The surface this antibody Fv covers on its target, a bacterial phage tail collar domain-containing protein, spans strands, loops and helical turns. It mixes exposed hydrophobic side chains with neighboring lysines and an arginine beside an aspartate.

Target sequence: MMVIDEDLEILLGAIYLFPYPFVPKKWLICDGRSLPTAQYEPLFSLLGNTYGGDGKTTFALPNLIGAEPHPNMKYCIAYSGIFPQRP

Starting design: VH: QVKLQQSGAEFVKAGASVKLSCKTSGYDFNLQIMHWVKQSPGQGLEWIGEIQAEFGYANYNQKFKGKATLTVDKSSSTAYMHLNSLTSEDSAVYYCTSQIGYSDSWGQGTTVTVSS VL: DIELTQSPLSLPVSLGDQASISCTSSQSLLSRNGETDLHWYLQKPGQSPKLLIYTVSKRASGVPDRFSGSGSGTDFTLKISRVEAADLGIYFCSQDTYRPVTFGGGTKLEIK

This is the structural model for those sequences.
């Protein structure tokens, strides 16, 4: 079981591996699914249509299904968080 | 856009149970987090709980644990709330809402009237 | 539970006036992901609540720019720059930074 320190800040678009039977608040499973851009604007601003979608009304998440080291774990992406700084 | 259609008004005796429904359309049900909210005259809005449609995982306001049970039926894109052991304090309008990311949509509400 | 206190309880206005509604939280609503999940809803007579502002200051789709939200930490404000008849009703703030989700007691915007 992975434990998240309560003092850690979360970057928008960060991908974590979670062992929960639910998806945490403000996270989505990285299953390649298409999302509406208007309802996930911050995440869309970072990903664009890199992983699919038309880049106007839809975009897709990375698909990491099957890459998990344990069948009960999920790779999840944060759709809320601190904007990552560019180098 | 998500559209939500709630079941009709309920007129029930104290001690009975009711099961309210909230049928959604317009977006993938598995993307939705369904919330239920109670509105009492003079008490305002109270959050009852939420359920992740894809996994059926529910999280409750402690005040409503034992009173409310949330479920989903993915094949009909419908969320349900079961209220047990009704009293006059349960008389209210009950809303379902659908959350997708930073957006939400509210159903029209279901009035529950509990007679003593 | 996080308590949200709205002020005023009733706000009589003339059409065209500016209106300002306060929401004060019993504790900071800033989450570890850098967001403040403070939202504003309008419930018109006979209707369900409708989202106006999310995360303090962002307007929901279709909401006119005469609505603006501001604030941080525990103190938040909704402003309506020129009140129209369609704006009348009860305004609620809501927080979902922490569970349970909680709502303010409401502010009724009504004509003088």
């Amino acid at each position: 079981m992975m434990v998240i320190d309560e003092d850690l800040e979360i970057l928008l678009g960060a991908i974590y591996l979670f062992p929960y039977p639910f998806v945490p608040k403000k996270w989505l499973i990285c299953d390649g699914r298409s999302l509406p851009t208007a309802q996930y604007e911050p995440l869309f601003s970072l990903l664009g249509n890199t992983y699919g979608g038309d880049g106007k009304t839809t975009f897709a998440l990375p698909n990491l299904i099957g890459a998990e080291p344990h069948p009960n774990m999920k790779y999840c992406i944060a759709y809320s968080g601190i904007f990552p700084q560019r180098p | 856009q998500v559209k939500l259609q709630q079941s009709g008004a309920e007129f029930v005796k104290a001690g009975a149970s009711v099961k309210l429904s909230c049928k959604t359309s317009g977006y993938d049900f598995n993307l939705q987090i369904m919330h239920w909210v109670k509105q009492s005259p003079g008490q305002g809005l109270e959050w009852i709980g939420e359920i992740q449609a894809e996994f059926g995982y529910a999280n409750y306001n402690q005040k409503f644990k034992g009173k409310a049970t949330l479920t989903v039926d993915k094949s009909s894109s419908t969320a349900y709330m079961h209220l047990n052991s009704l009293t006059s304090e349960d008389s209210a309008v009950y809303y379902c809402t659908s959350q997708i990311g930073y957006s939400d949509s509210w159903g029209q509400g279901t009035t529950v009237t509990v007679s003593s | 539970d996080i308590e949200l206190t709205q002020s005023p309880l009733s706000l009589p206005v003339s059409l065209g006036d500016q209106a300002s509604i306060s929401c004060t939280s019993s504790q900071s609503l800033l989450s570890r992901n850098g967001e403040t999940d403070l939202h504003w809803y309008l419930q018109k007579p006979g209707q369900s609540p409708k989202l106006l502002i999310y995360t303090v200051s962002k307007r929901a789709s279709g909401v006119p720019d005469r609505f603006s939200g501001s604030g941080s930490g525990t103190d938040f404000t909704l402003k309506i720059s020129r009140v129209e008849a369609a704006d009348l009703g009860i305004y609620f703030c809501s927080q979902d930074t922490y569970r349970p989700v909680t709502f303010g007691g409401g502010t009724k915007l009504e004509i003088k």

Structures and outcomes here are computed rather than measured, with binding judged from each variant's modelled interface. Numbering runs sequentially along each chain. Each trial is compared with the working design, the best so far, which changes only when a variant improves on it.

Trial 1. Heavy-chain Tyr57 rests against target Phe22, and heavy-chain Ile100 against Gln39 and Tyr40. Is the variant with heavy-chain p.Tyr57Trp and p.Ile100Val predicted to bind more strongly?

Result: No, it appears comparable, and is not kept. Both new residues retain the old contacts, suggesting some latitude in size.

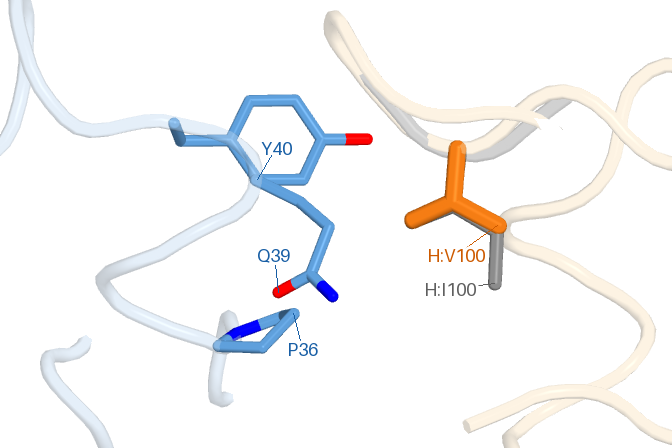
Heavy-chain p.Ile100Val beside target Pro36, Gln39 and Tyr40, with the old side chain gray, the new one orange and target residues blue. The close-ups each come from a single predicted structure, whose polar contacts are dashed; the text goes by what most predictions agree on, which may be fewer bonds.

Trial 2. Heavy-chain Tyr27 contacts target Pro36, Asn30 grazes Arg33, and Phe55 meets Val23, Ile29 and Lys74. Light-chain Asn33 hydrogen-bonds to Ser80 and touches Gly81. True or false: heavy-chain p.Tyr27Leu, p.Asn30Asp and p.Phe55Val with light-chain p.Asn33His would cost predicted binding.

Result: False; it gains predicted binding and becomes the working design. Light-chain His33 nestles among target Ile10, Lys26, Trp27 and Ser80, hydrogen-bonding to the Ser80 and Ile82 backbones. Heavy-chain Asp30 makes a backbone hydrogen bond with Arg33, while Leu27 and Val55 touch only lightly. The histidine's fit may help, but no mutation is isolated.

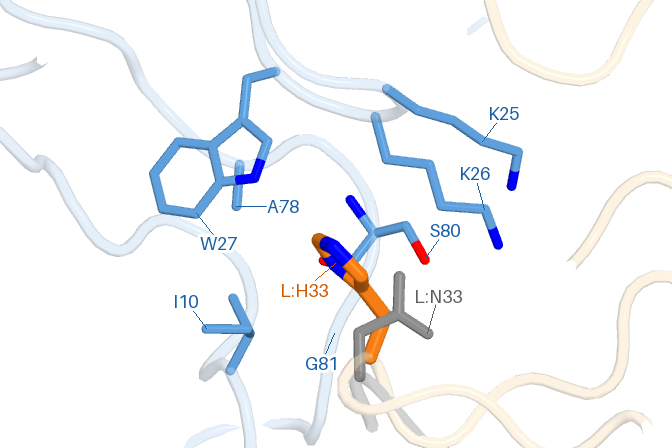
Light-chain p.Asn33His among target Ile10, Lys26, Trp27 and Ser80.

Trial 3. Heavy-chain Leu27 brushes target Pro36 and Gln39, and Val55 brushes Pro21, Phe22 and Ile29. Beside light-chain His33, in its niche by Trp27, Glu35 pairs with target Lys26 and hydrogen-bonds to Ser80. Do heavy-chain p.Leu27Tyr and p.Val55Asp with light-chain p.His33Tyr and p.Glu35Asn push predicted affinity up or down?

Result: Down, sharply. Light-chain Tyr33 still fills the niche, but Asn35 loses the salt bridge. Heavy-chain Tyr27 regains Pro36, while Asp55 sits against Phe22 and bonds to the Val23 backbone. The lost charge pair and an acid on a hydrophobic patch are both plausible costs.

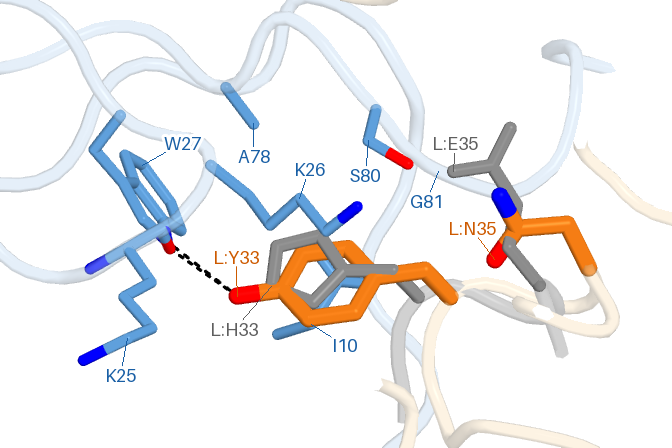
Light-chain p.His33Tyr and p.Glu35Asn near target Lys26, Trp27 and Ser80.

Trial 4. Heavy-chain Gln52 hydrogen-bonds to the target's Val23 backbone, and Gly101 to Tyr40. Heavy-chain Tyr102 bonds to Gln39 and Ser80 and lies against Pro42 and Tyr79; light-chain His33 adjoins Lys26. Is the variant with heavy-chain p.Gln52Met, p.Gly101Ala and p.Tyr102Phe plus light-chain p.His33Arg predicted to bind more strongly?

Result: No, it appears far weaker, and cannot be placed reliably on the target. Removing hydrogen-bonding groups, enlarging a glycine and putting arginine near lysine could each contribute.

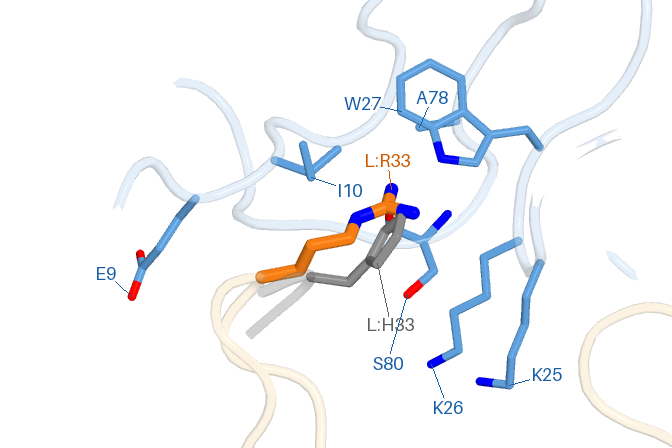
Light-chain p.His33Arg, laid onto the earlier pose, near target Ile10, Lys26 and Trp27.

Trial 5. Heavy-chain Asp30 and light-chain Asp96 make backbone hydrogen bonds with target Arg33 and Lys25, respectively. True or false: heavy-chain p.Asp30Tyr with light-chain p.Asp96Gln would cost predicted binding.

Result: True; much predicted binding is lost, and the docking becomes uncertain. Each mutation removes an acid beside a basic target residue, perhaps weakening their attraction.

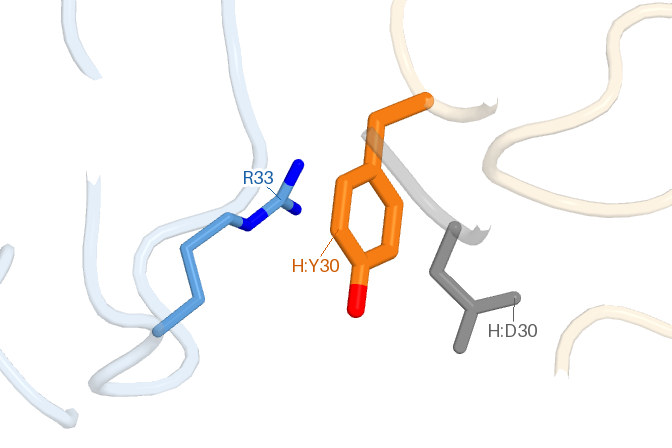
Heavy-chain p.Asp30Tyr beside target Arg33.

Trial 6. Heavy-chain Leu31 leans on target Arg33 and Leu35, and Ser103 on Gln39. Light-chain Glu35 pairs with Lys26, and Asp37 with Lys25 and Lys26. Which way do heavy-chain p.Leu31Gln and p.Ser103Leu with light-chain p.Glu35Gln and p.Asp37Tyr move predicted affinity?

Result: Far down, and the binder docks differently. Heavy-chain Gln31 now reaches target Val23, Trp27 and Arg33, and light-chain Tyr37 reaches Asn63; the other new residues find no lasting partner. Losing the acids that hold the lysines may release the original orientation.

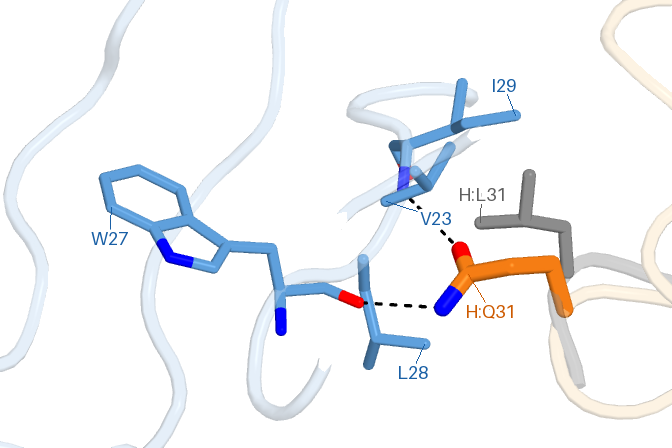
Heavy-chain p.Leu31Gln, with the old binder laid onto the new pose, near target Val23, Trp27 and Ile29.

Trial 7. Heavy-chain Glu54 forms a salt bridge with target Arg33 but lies near the like-charged Asp31. Heavy-chain Ile100 touches Gln39 and Tyr40. Is the variant with heavy-chain p.Glu54Arg and p.Ile100Val predicted to bind more strongly?

Result: Yes, it appears stronger, and both mutations join the working design. Heavy-chain Arg54 pairs with target Asp31 and lies along Ile29, though near Arg33, which gains a salt bridge from heavy-chain Asp28. Val100 keeps the same contacts, as in trial 1, so position 54 is the likelier contributor.

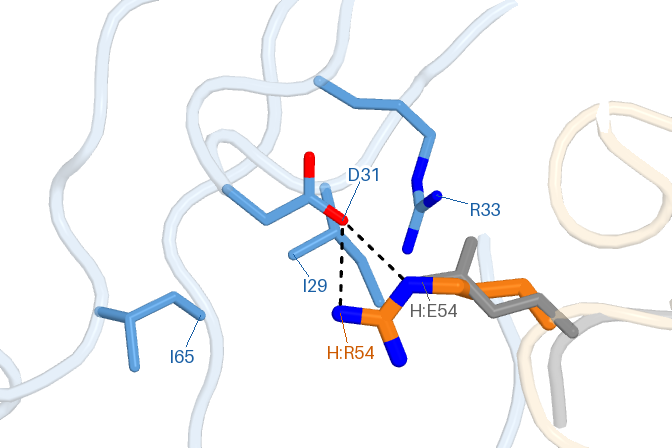
Heavy-chain p.Glu54Arg among target Ile29, Asp31 and Arg33.

Trial 8. Heavy-chain Gln99 just reaches target Tyr79, while light-chain Asp37 pairs with Lys25 and Lys26. True or false: heavy-chain p.Gln99His with light-chain p.Asp37Phe would cost predicted binding.

Result: True, and the predicted loss is large, leaving no dependable arrangement. Phenylalanine cannot form salt bridges, a likely cost, although the histidine may also matter.

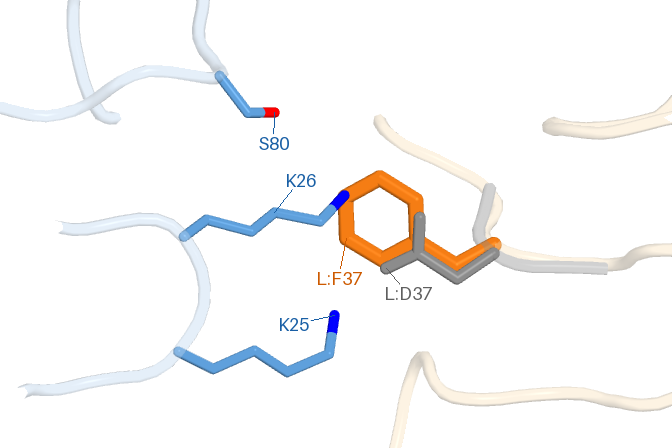
Light-chain p.Asp37Phe, laid onto the earlier pose, near target Lys25, Lys26 and Ser80.

Trial 9. Heavy-chain Tyr57 covers target Pro21 and Phe22, and Gly101 bonds to Tyr40. Light-chain Glu35 holds Lys26 and Ser80, and Arg99 touches Lys25. Do heavy-chain p.Tyr57Ile and p.Gly101Ala with light-chain p.Glu35Leu and p.Arg99Thr raise or lower predicted affinity?

Result: They lower it greatly, and the modelled complex is unreliable. The causes cannot be separated, but changes at heavy-chain Gly101 and light-chain Glu35 again accompany a steep drop.

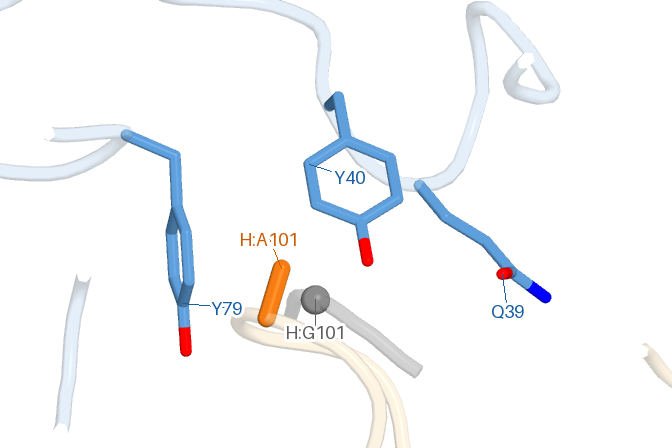
Heavy-chain p.Gly101Ala near target Gln39, Tyr40 and Tyr79.

Trial 10. Heavy-chain Arg54 contacts target Ile29 and Asp31, and light-chain Ser31 skims Lys26. Is the variant with heavy-chain p.Arg54Leu and light-chain p.Ser31Tyr predicted to bind more strongly?

Result: No, it appears comparable, and is set aside. Heavy-chain Leu54 keeps the Ile29 contact; light-chain Tyr31 has no consistent partner, and its loop loses touch with Ile10. The Asp31 salt bridge seems dispensable, so trial 7's gain may reflect covering Ile29 or removing an acid near Asp31.

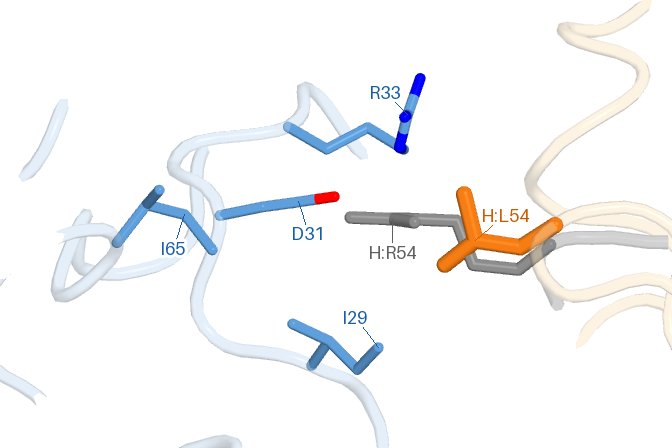
Heavy-chain p.Arg54Leu among target Ile29, Asp31 and Arg33.

Trial 11. Heavy-chain Tyr57 lies over target Pro21 and Phe22, and light-chain Glu35 binds Lys26 and Ser80. True or false: heavy-chain p.Tyr57Arg with light-chain p.Glu35Ser would cost predicted binding.

Result: True; predicted binding falls steeply, and no convincing placement emerges. Arginine may suit the hydrophobic patch poorly, and serine offers Lys26 no countercharge.

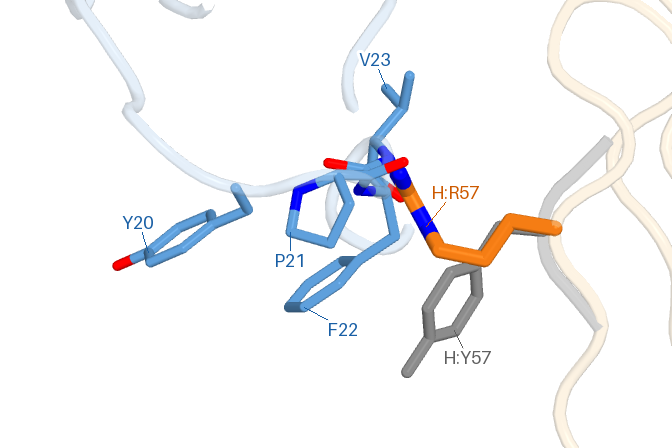
Heavy-chain p.Tyr57Arg, laid onto the earlier pose, near target Pro21, Phe22 and Val23.

Trial 12. Heavy-chain Tyr57 meets target Pro21 and Phe22. Light-chain Arg32 touches Ile10 and hydrogen-bonds to the Leu8 and Ile10 backbones. Do heavy-chain p.Tyr57Phe and light-chain p.Arg32Lys push predicted affinity up or down?

Result: Neither direction, it seems, so the working design stands. Heavy-chain Phe57 keeps its contacts, suggesting the hydroxyl is unnecessary. Light-chain Lys32 loses Leu8 but retains Ile10, including a main-chain bond that needs no particular side chain.

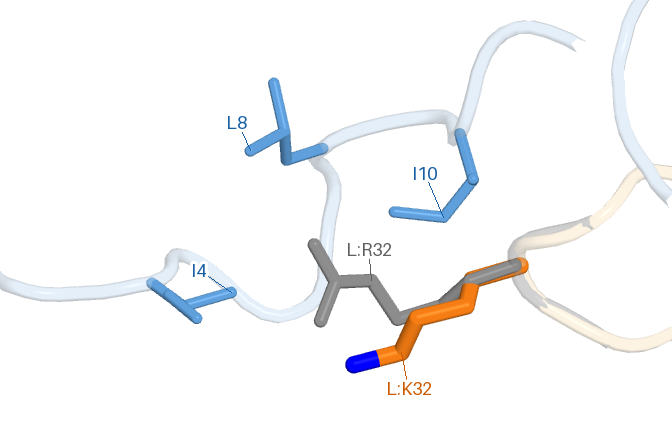
Light-chain p.Arg32Lys near target Ile4, Leu8 and Ile10.

Trial 13. Heavy-chain Leu31 sits against target Arg33 and Leu35, and light-chain Asp96 makes a backbone hydrogen bond with Lys25. Is the variant with heavy-chain p.Leu31Ile and light-chain p.Asp96Glu predicted to bind more strongly?

Result: No, it appears about equal, and is not adopted. Heavy-chain Ile31 adds target Pro36 as Leu27 loses it, and light-chain Glu96 keeps the bond. Preserving hydrophobicity and charge probably preserves the fit.

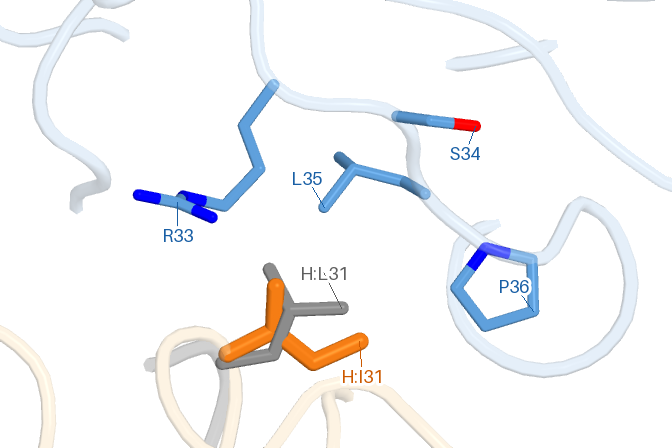
Heavy-chain p.Leu31Ile beside target Arg33, Leu35 and Pro36.

Trial 14. Heavy-chain Asp104 has no stable target contact, and light-chain Arg99 lies against target Lys25. True or false: heavy-chain p.Asp104Ile with light-chain p.Arg99Tyr would cost predicted binding.

Result: False; predicted binding improves, and both mutations enter the working design. Light-chain Tyr99 lies against Lys25 without bringing a like charge, which may help, although Asp37 loses its bridge to that lysine. Heavy-chain Ile104 stays off the target, so contacts cannot explain any contribution it makes.

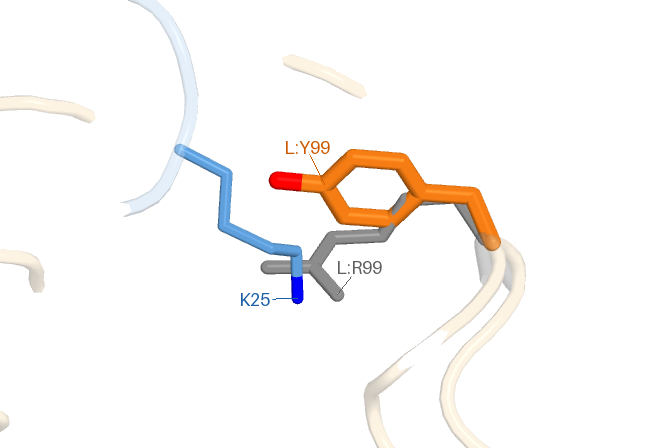
Light-chain p.Arg99Tyr beside target Lys25.

Trial 15. Heavy-chain Gly101 hydrogen-bonds through its backbone to target Tyr40, and light-chain Tyr99 flanks Lys25. Which way do heavy-chain p.Gly101Arg and light-chain p.Tyr99Arg shift predicted affinity?

Result: Down, by a wide margin, with the binder's position left in doubt. Earlier designs dock with light-chain Arg99, so crowding or loop strain at heavy-chain position 101 is the stronger suspect.

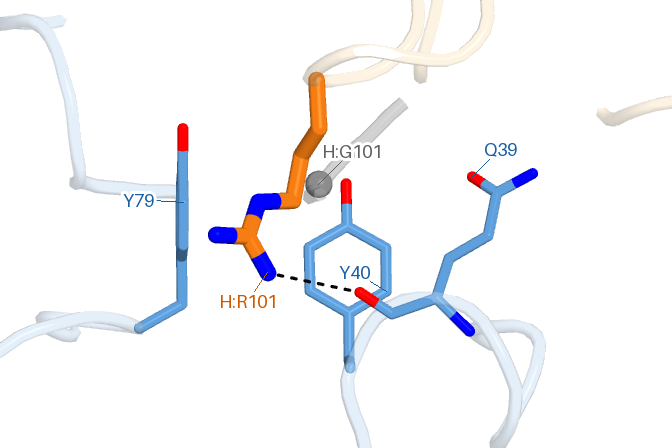
Heavy-chain p.Gly101Arg near target Gln39, Tyr40 and Tyr79.

Trial 16. Heavy-chain Tyr102 contacts target Gln39, Pro42, Tyr79 and Ser80, and light-chain Asp37 pairs with Lys26. Is the variant with heavy-chain p.Tyr102Lys and light-chain p.Asp37Glu predicted to bind more strongly?

Result: No, it appears weaker. Heavy-chain Lys102 keeps Gln39 and gains the Ala38 backbone and a salt bridge to Glu41, but abandons Pro42, Tyr79 and Ser80. Light-chain Glu37 holds Lys26, while Glu35 loses Lys26 and Ser80. The new contacts apparently do not repay these losses.

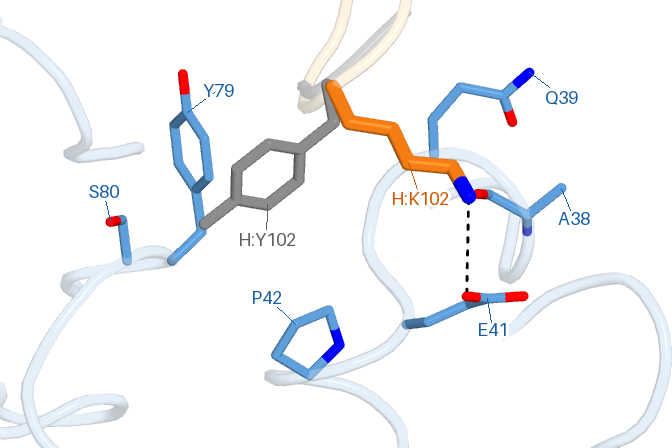
Heavy-chain p.Tyr102Lys among target Gln39, Glu41, Pro42 and Tyr79.

Trial 17. Heavy-chain Gly101 bonds to target Tyr40, while Tyr102 bonds to Gln39 and Ser80 and rests on Pro42 and Tyr79. True or false: heavy-chain p.Gly101Asp and p.Tyr102Phe would cost predicted binding.

Result: True; the predicted loss is severe. Heavy-chain Asp101 touches Tyr79 instead of Tyr40, and Phe102 keeps no persistent contact. Replacing glycine may distort the loop, and the missing hydroxyl may compound this.

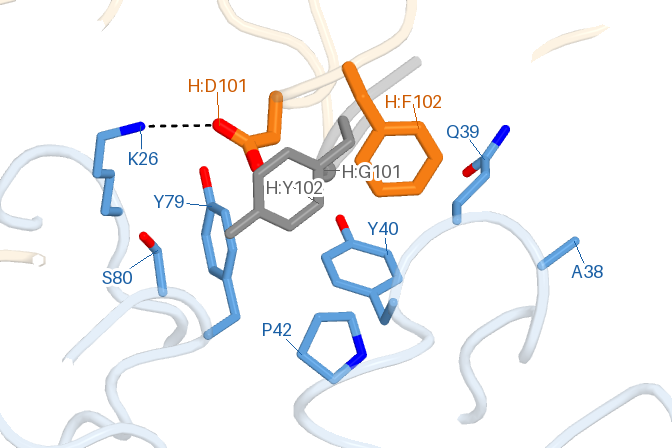
Heavy-chain p.Gly101Asp and p.Tyr102Phe near target Gln39, Tyr40, Pro42, Tyr79 and Ser80.

The best design comes from trial 14 and is predicted to bind far better than the start, with a confidently modelled interface. It carries heavy-chain p.Tyr27Leu, p.Asn30Asp, p.Glu54Arg, p.Phe55Val, p.Ile100Val and p.Asp104Ile, and light-chain p.Asn33His and p.Arg99Tyr.

Final design: VH: QVKLQQSGAEFVKAGASVKLSCKTSGLDFDLQIMHWVKQSPGQGLEWIGEIQARVGYANYNQKFKGKATLTVDKSSSTAYMHLNSLTSEDSAVYYCTSQVGYSISWGQGTTVTVSS VL: DIELTQSPLSLPVSLGDQASISCTSSQSLLSRHGETDLHWYLQKPGQSPKLLIYTVSKRASGVPDRFSGSGSGTDFTLKISRVEAADLGIYFCSQDTYYPVTFGGGTKLEIK

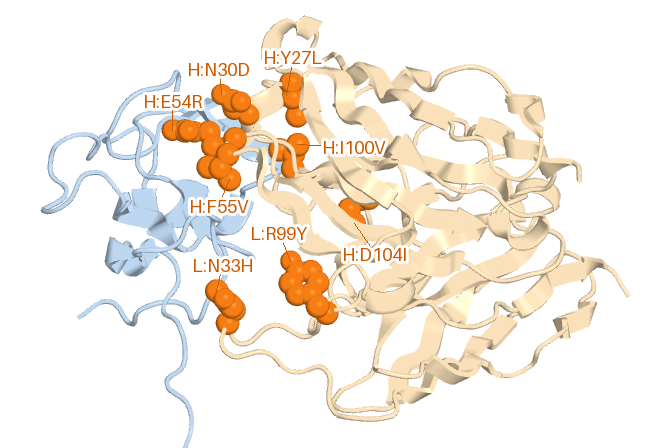
The final complex, with the target pale blue, the binder pale orange and side chains that differ from the start as orange spheres.

Because mutations always come in groups, preferences at single positions are inferences. Around target Lys25 and Lys26, the predictions favor acids at light-chain 35, 37 and 96, histidine at 33 and an uncharged ring at 99. Against the target's Gln39, Tyr40, Pro42 and Tyr79, they favor heavy-chain Gly101 and Tyr102, with valine or isoleucine at 100.

Elsewhere on the heavy chain, they favor an aromatic at 57 over target Pro21 and Phe22, aspartates at 28 and 30 beside Arg33, a branched hydrophobic residue at 31 against Leu35, and arginine or leucine at 54 along Ile29. They argue against neutralizing the acids facing the lysines, replacing heavy-chain Gly101, or trading the contacts of heavy-chain Tyr102 for a salt bridge.